# Side-chain requirements for a minibinder against an SCP2 domain

The site considered here, on the SCP2 sterol-binding domain-containing protein of *Spirosoma spitsbergense*, poses a mixed chemical problem. Methionines and aromatic rings lie close to charged side chains and a β-strand, so a partner must cover nonpolar surface while accommodating the polar groups beside it.

Target sequence: MKTKHTVSQAIEHLQSKLSFQTMNQIQTIFGFHFKDINEDYTLDAQNENGRGWLKGSPAMNQLNATIQVTLTSEDFAKLVFGELNPMAGMATGRMWLKGDFKQALKLDRLLKG

Starting minibinder, 94 residues: MSDEEQLRALREMLARAGEGRLPLRVDGEEAEVLSLRIREGDPTEVRARVRFRGREFTVTVLMEPTRPLTPEEVFALLKQVIRYLREKVDAEER

This is the structural model for those sequences.
């Protein structure tokens, strides 16, 4: 069992890789809900002036997300560190996507930086 | 076969309720969609039977899109399915 990464470590990793170029390629706002710990995070990548990763739901940050992603904190860490493929997560019911699917396709770019 | 030709073929397949065969080329590698079923609802279900590297796979994806998936979105999804199958088969061979 590899549970050595927390959500905070995973978010910190993604934030360290998040460039303005990547945000311009994404141009939307993602909400993440971690169902096992009942915590939310927001990725504000709406444009080059986006705030990046924020603690709390999009609503708590006064933002409107086009995509909501729900999974466990453990599976999120696996996605971030390359131990779970996003499509595999969706196909096995480990990851749930709700919203504008065209924008959801950008999740792979987010995870790879 | 270009992405435009593949997308056109996908539109034809969808017009026939997912019947027919759709050759795809993803990252220089070939695959064939043998059947495609999309059930719109809450959730939306996309089920694809795919021949890849001499094997058949069935991949089912559930999602809650805000509107029915367009053919372009289905095409992008199918390419991601094939990339996933490539990773899966590559891992088994190592």
């Amino acid at each position: 069992m590899k549970t050595k990464h927390t959500v905070s470590q995973a978010i910190e990793h993604l934030q360290s890789k998040l460039s303005f170029q990547t945000m311009n390629q994404i141009q939307t706002i993602f909400g993440f809900h971690f169902k096992d710990i009942n915590e939310d995070y927001t990725l504000d990548a709406q444009n080059e002036n986006g705030r990046g990763w924020l603690k709390g739901s999009p609503a708590m940050n006064q933002l409107n997300a086009t995509i909501q992603v729900t999974l466990t904190s453990e599976d999120f860490a696996k996605l971030v560190f390359g131990e779970l493929n996003p499509m595999a997560g969706m196909a096995t019911g480990r990851m749930w996507l709700k919203g504008d699917f065209k924008q959801a396709l950008k999740l792979d770019r987010l995870l790879k930086g | 076969m270009s992405d435009e030709e593949q997308l056109r073929a996908l539109r034809e397949m969808l017009a026939r309720a997912g019947e027919g065969r759709l050759p795809l080329r993803v990252d220089g590698e070939e695959a064939e969609v043998l059947s495609l079923r999309i059930r719109e609802g809450d959730p939306t279900e996309v089920r694809a039977r795919v021949r890849f590297r001499g094997r058949e796979f069935t991949v089912t994806v559930l999602m809650e899109p805000t509107r029915p998936l367009t053919p372009e979105e289905v095409f992008a999804l199918l390419k991601q399915v094939i990339r996933y199958l490539r990773e899966k088969v590559d891992a088994e061979e190592r």

All structures and binding effects described here are computed and would need testing by experiment. Each trial makes one or two replacements in the best design so far and is compared with that design.

## The paired strands and neighbouring contacts

In trial 1, Leu62→Ser is predicted to leave the binder better able to bind. Both side chains rest against target Trp96 from binder strand 4, but with serine, binder Val61 also reaches target Met87. The smaller residue may let the strand settle more favorably. Ser62 is carried forward.

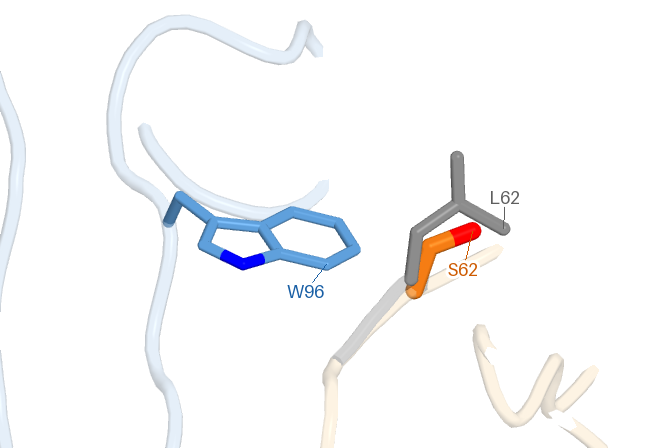
Leu62→Ser beside target Trp96, with the old side chain gray, the new one orange and target residues blue. Each close-up shows one of several predicted models, with close polar atoms joined by dashes; the description keeps to bonds found in a majority of the models.

Glu64→Arg, in trial 2, probably impairs modelled binding. The glutamate hydrogen-bonds to target Trp96 and forms a salt bridge with target Lys98. Arginine keeps the backbone pairing with target Leu97 and Gly99 but loses both of those interactions, and its positive charge is plausibly unwelcome beside the lysine.

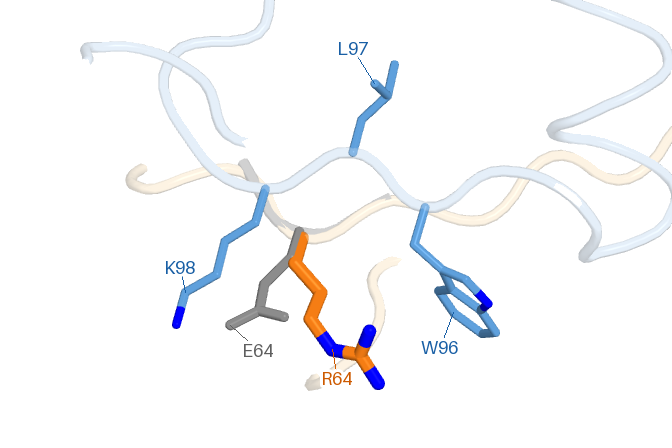
Glu64→Arg with target Trp96, Leu97 and Lys98.

Trial 3 introduces Leu69→Phe, and predicted affinity worsens. This binder loop position still meets target Phe101. Binder Met63, however, trades target Met90 for Leu97, and binder Val61 loses target Met87, suggesting that the bulkier ring disturbs nearby packing.

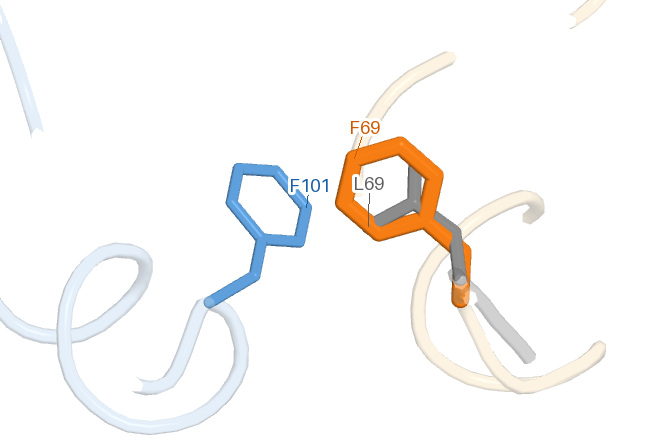
Leu69→Phe beside target Phe101.

In trial 4, the binder bearing Glu73→Lys falls far below the best design so far in the predictions. From binder helix 2, glutamate lies against target Phe101 and Lys102 and hydrogen-bonds to the latter's backbone, despite the like charge of target Asp100 nearby. The variant yields no reliable complex, perhaps because a lysine side chain cannot accept that bond.

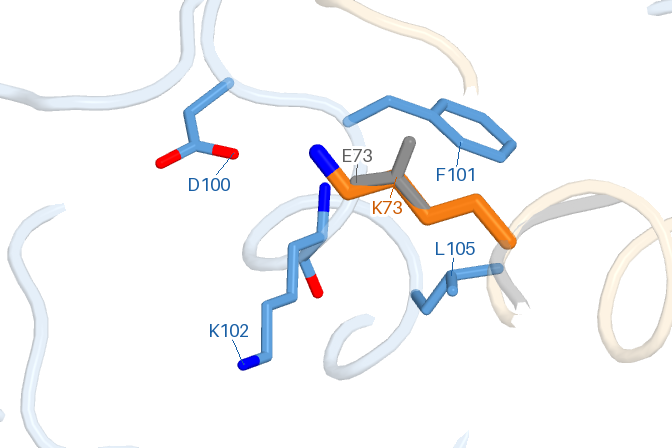
Glu73→Lys, overlaid on the earlier pose, with target Asp100, Phe101, Lys102 and Leu105.

Ser62→Glu + Glu64→Asp, in trial 5, is expected to leave the binder much less able to bind. Both original residues touch target Trp96, and the variant cannot be placed with confidence. Added charge at position 62 or shorter reach at 64 could be responsible.

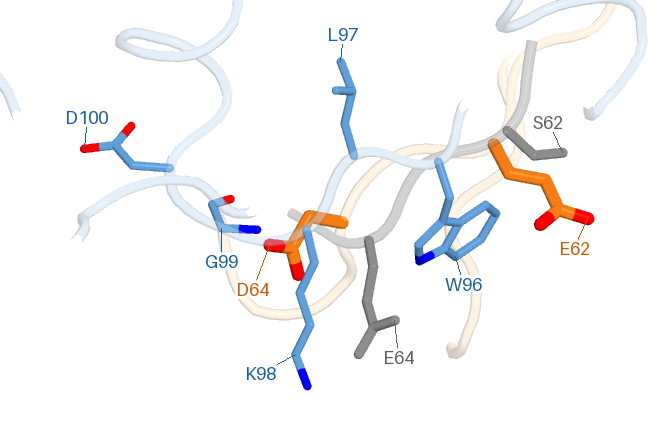
Ser62→Glu + Glu64→Asp, overlaid on the earlier pose, with target Trp96 through Asp100.

## The helical face and the loop around target Asp100

Val81→Lys, in trial 6, is predicted to impair binding severely. Valine on binder helix 2 sits against target Met87, whereas the lysine variant has no dependable bound arrangement. The likely cost is a charge pressed against nonpolar surface.

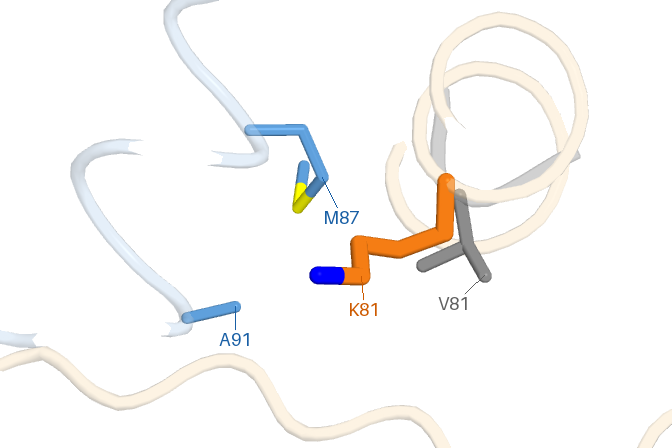
Val81→Lys, overlaid on the earlier pose, with target Met87 and Ala91.

With Gln80→Glu in trial 7, computed affinity is roughly maintained. Glutamine lies against target Met87, which glutamate only grazes. Binder Val61 also loses that methionine, and binder Glu64 its salt bridge, so the contacts do not explain the tolerance. Gln80 stays.

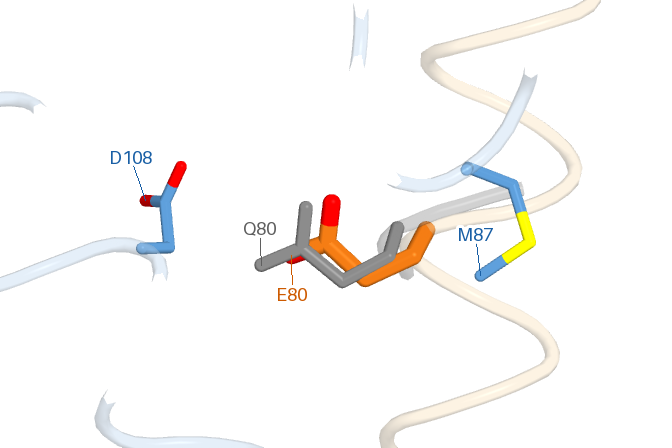
Gln80→Glu with target Met87 and Asp108.

In trial 8, the binder bearing Arg67→Asn is predicted to perform far worse than the best design so far. The loop arginine forms a salt bridge with target Asp100, and no trustworthy complex emerges with asparagine. A shorter, neutral side chain presumably cannot substitute for that charge pair.

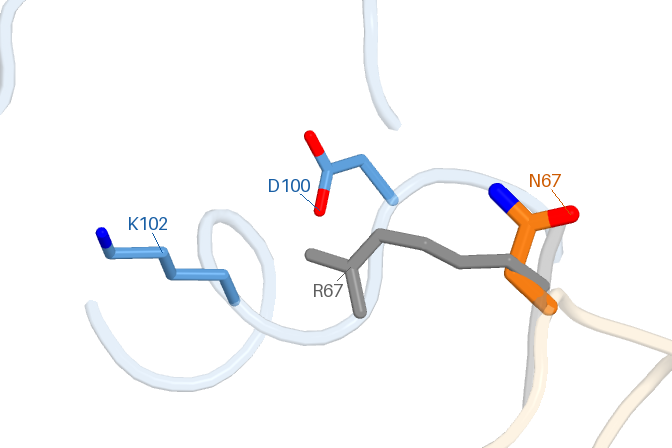
Arg67→Asn, overlaid on the earlier pose, with target Asp100 and Lys102.

Glu64→Asn + Glu73→Asp, in trial 9, is expected to leave the binder far less able to bind. Binder Asn64 keeps the backbone pairing but loses target Trp96 and the salt bridge to target Lys98. Binder Asp73 still touches target Phe101 but loses target Lys102, including the backbone hydrogen bond. Both side chains are shorter, and either may account for the decline.

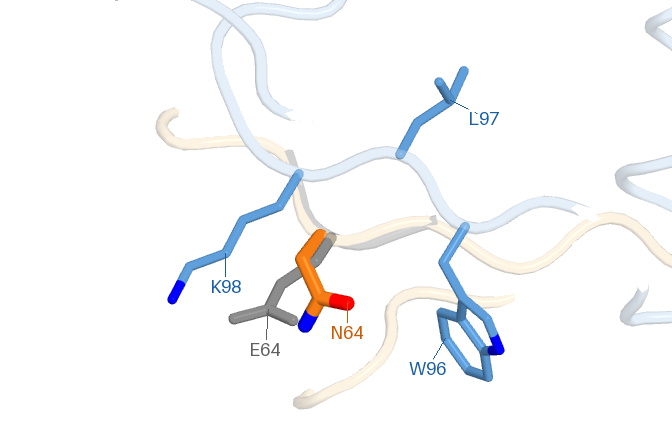
Glu64→Asn with target Trp96, Leu97 and Lys98.

Ala76→Phe, in trial 10, probably weakens modelled binding. Either residue meets target Leu105 from binder helix 2, and the ring gains no new partner. Space may be limited here, although the contacts alone show no cause.

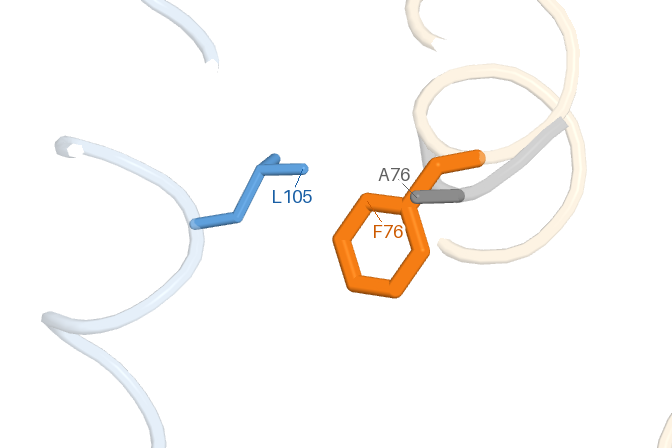
Ala76→Phe beside target Leu105.

Trial 11 introduces Glu73→Ala, and predicted affinity worsens sharply. Alanine removes the like charge near target Asp100, yet gives no reliable complex. Any relief from repulsion seems outweighed by losing glutamate's packing and its hydrogen bond to target Lys102.

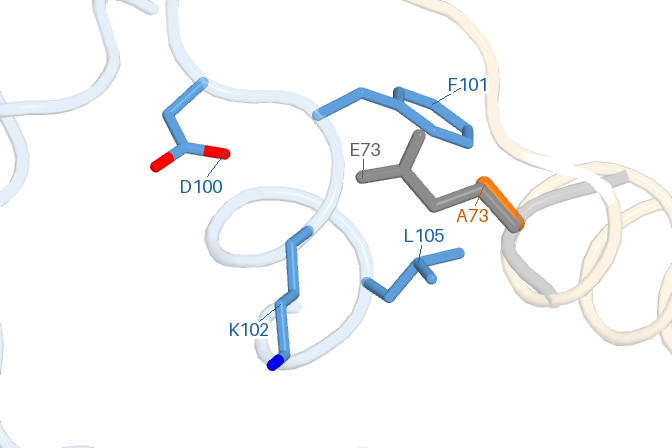
Glu73→Ala, overlaid on the earlier pose, with target Asp100, Phe101, Lys102 and Leu105.

In trial 12, the binder bearing Glu73→Trp trails the best design so far by a wide predicted margin. Tryptophan offers ample surface to target Phe101, but the variant's placement is uncertain. Taken with the other replacements here, this suggests that the position needs glutamate's combination of reach and hydrogen-bond acceptance.

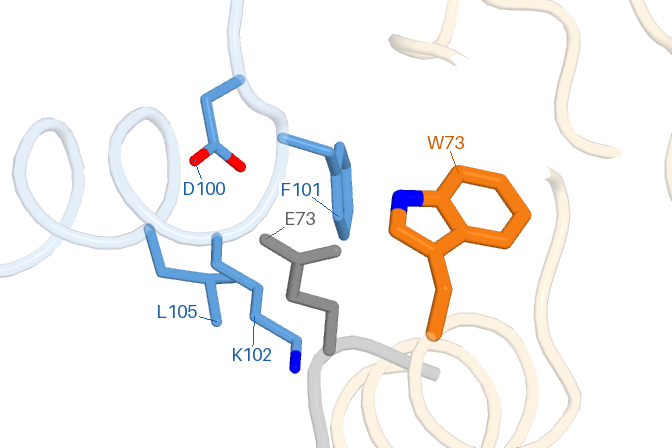
Glu73→Trp with target Asp100, Phe101, Lys102 and Leu105.

## The methionine patch and its surroundings

Val81→Met, in trial 13, is predicted to leave the binder better able to bind. Contact with target Met87 persists, while binder Val61 shifts from that residue to target Ala91. A flexible, uncharged side chain may fit the patch more closely. Binder Glu64 loses its salt bridge, so that pair appears dispensable. Met81 is carried forward.

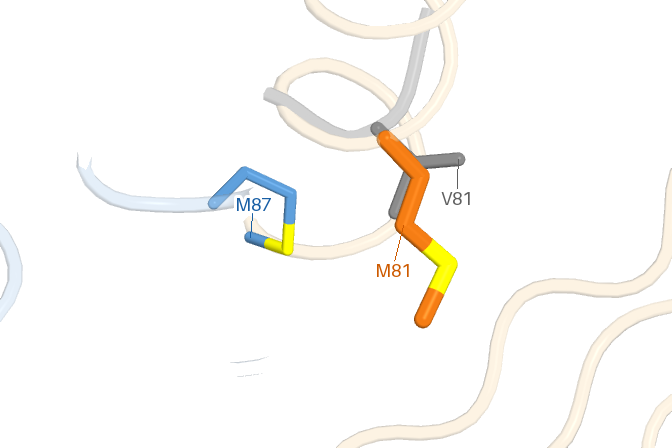
Val81→Met beside target Met87.

Leu77→Ile, in trial 14, is expected to impair binding. From binder helix 2, leucine spans target Met87 and Phe101, whereas isoleucine reaches only the latter. Branching nearer the backbone apparently costs more than the returning salt bridge of binder Glu64 repays.

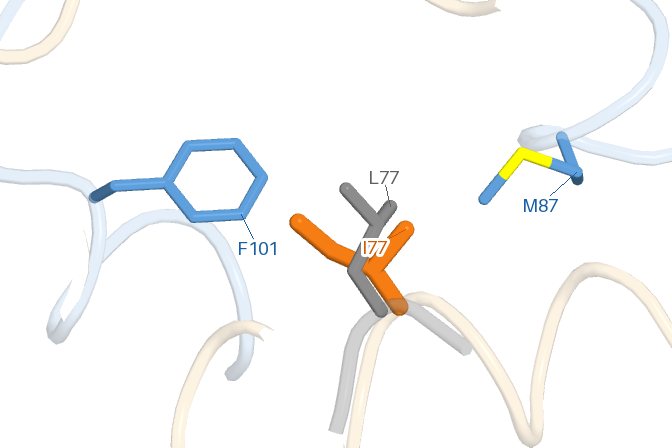
Leu77→Ile with target Met87 and Phe101.

With Val61→Gln + Ser62→Ile in trial 15, computed affinity falls steeply. The valine touches target Met90 and Ala91, and the serine target Trp96, but the variant has no credible bound structure. A polar amide on the patch or renewed bulk at position 62 could each be at fault.

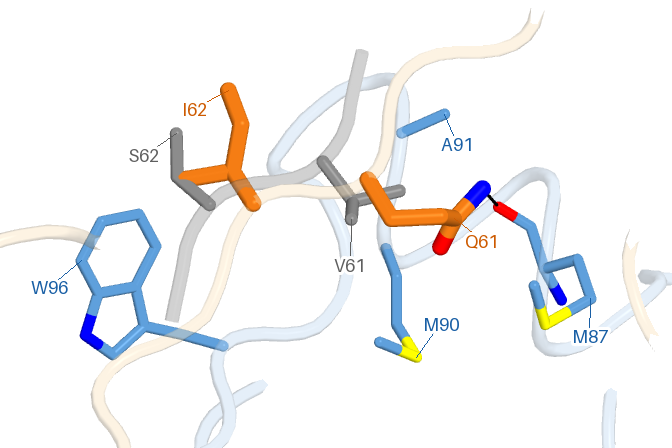
Val61→Gln + Ser62→Ile, overlaid on the earlier pose, with target Met87, Met90, Ala91 and Trp96.

In trial 16, the binder bearing Phe52→Leu is predicted to perform like the best design so far. Neither residue makes lasting contact with the target from binder strand 3, which probably explains the indifference. Phe52 stays.

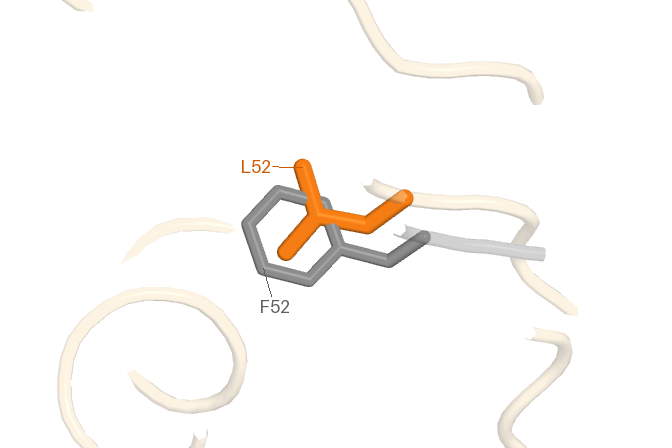
Phe52→Leu, with no target residue near enough to draw.

Met63→Phe + Met81→Ile, in trial 17, is expected to leave the binder about as able to bind. On binder strand 4, Phe63 keeps target Met90 and Phe101 and adds Leu97. Binder Ile81 only brushes target Met87, which binder Gln80 now contacts more fully. Gains and losses may cancel, and neither replacement is kept.

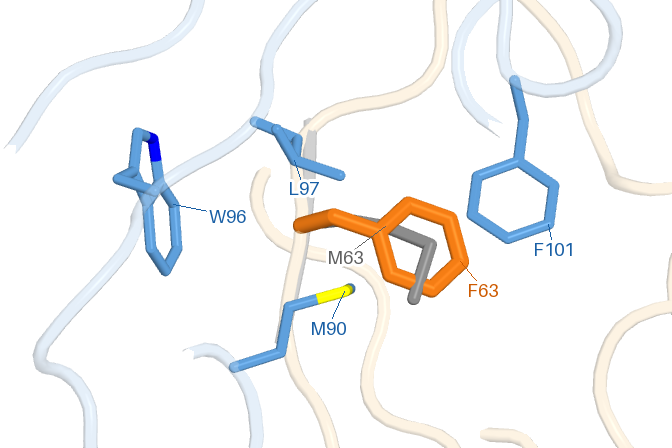
Met63→Phe with target Met90, Trp96, Leu97 and Phe101.

Val61→Ala, in trial 18, is predicted to impair binding greatly. Valine fits against target Met90 and Ala91, while alanine makes only glancing contact with target Met87 and Met90. Removing two methyl groups probably leaves this nonpolar space underfilled.

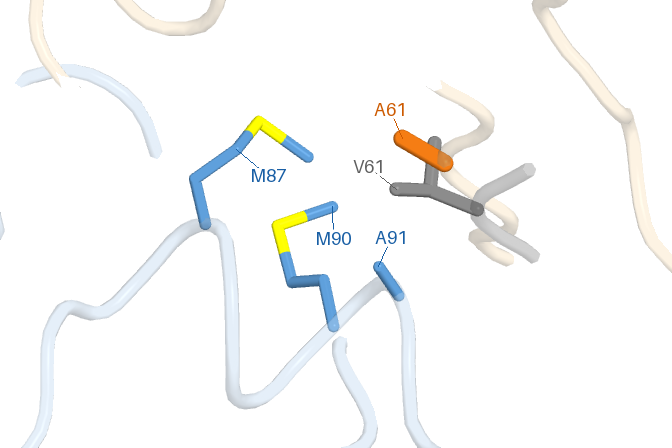
Val61→Ala with target Met87, Met90 and Ala91.

Trial 19 introduces Pro65→Leu + Gln80→Arg, and predicted affinity improves. On binder strand 4, proline scarcely reaches target Gly99, whereas leucine lies against target Phe101. The glutamine only skims target Met87 and Asp108. Arginine forms a salt bridge with that aspartate, rests on target Leu105 and hydrogen-bonds to its backbone. Binder Met63 also gains target Leu97, and binder Glu64 recovers its salt bridge. Either replacement could supply the benefit, and both are kept.

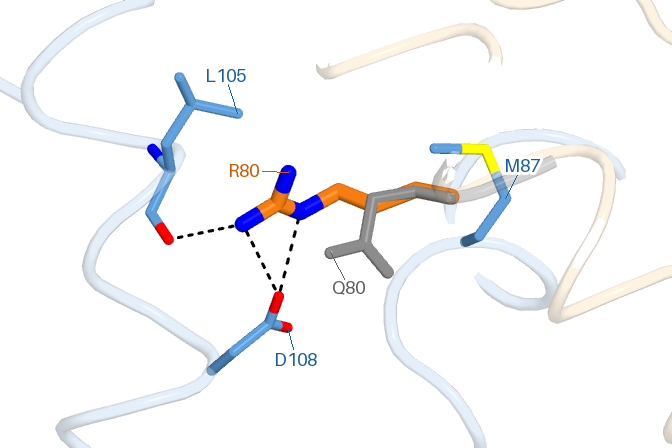
Gln80→Arg with target Met87, Leu105 and Asp108.

## The interface as a whole

The best design overall carries Leu62→Ser + Pro65→Leu + Gln80→Arg + Val81→Met. It is predicted to bind far better than the starting design, and its interface is modelled with confidence.

Final sequence: MSDEEQLRALREMLARAGEGRLPLRVDGEEAEVLSLRIREGDPTEVRARVRFRGREFTVTVSMELTRPLTPEEVFALLKRMIRYLREKVDAEER

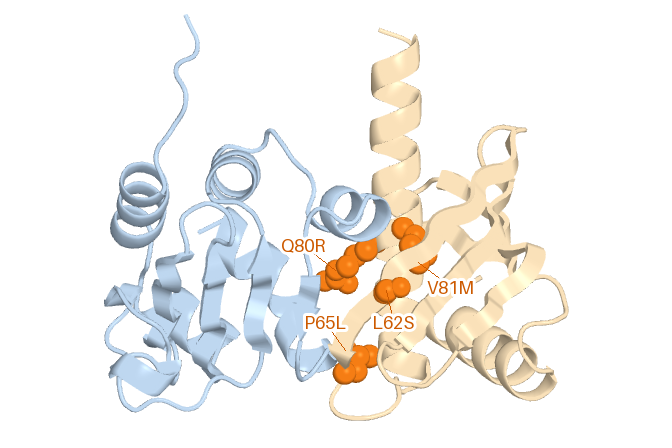
The final complex, with the target pale blue, the binder pale orange and side chains that differ from the start as orange spheres.

The predictions favor a binder that pairs its backbone with target Leu97 and Gly99 and covers the adjacent nonpolar surface with closely fitted side chains. On the binder, this means valine at 61 against target Met90 and Ala91, leucine at 77 across target Met87 and Phe101, and methionine at 81 against target Met87. Serine is preferred to leucine at binder position 62, beside target Trp96.

Around this core, they favor long polar side chains on the binder: glutamate at 64 beside target Lys98, arginine at 67 opposite target Asp100, and glutamate at 73 against target Phe101. The last tolerates none of the replacements tried, although its hydrogen bond to target Lys102 is absent from the final model and may not be the whole explanation. Binder Leu65 and Arg80 are supported as a pair, reaching target Phe101 and Asp108 respectively.

The predictions disfavor positive charge at binder positions 64, 73 and 81, phenylalanine at 69 and 76, and side chains that give up reach at 61, 67 or 77.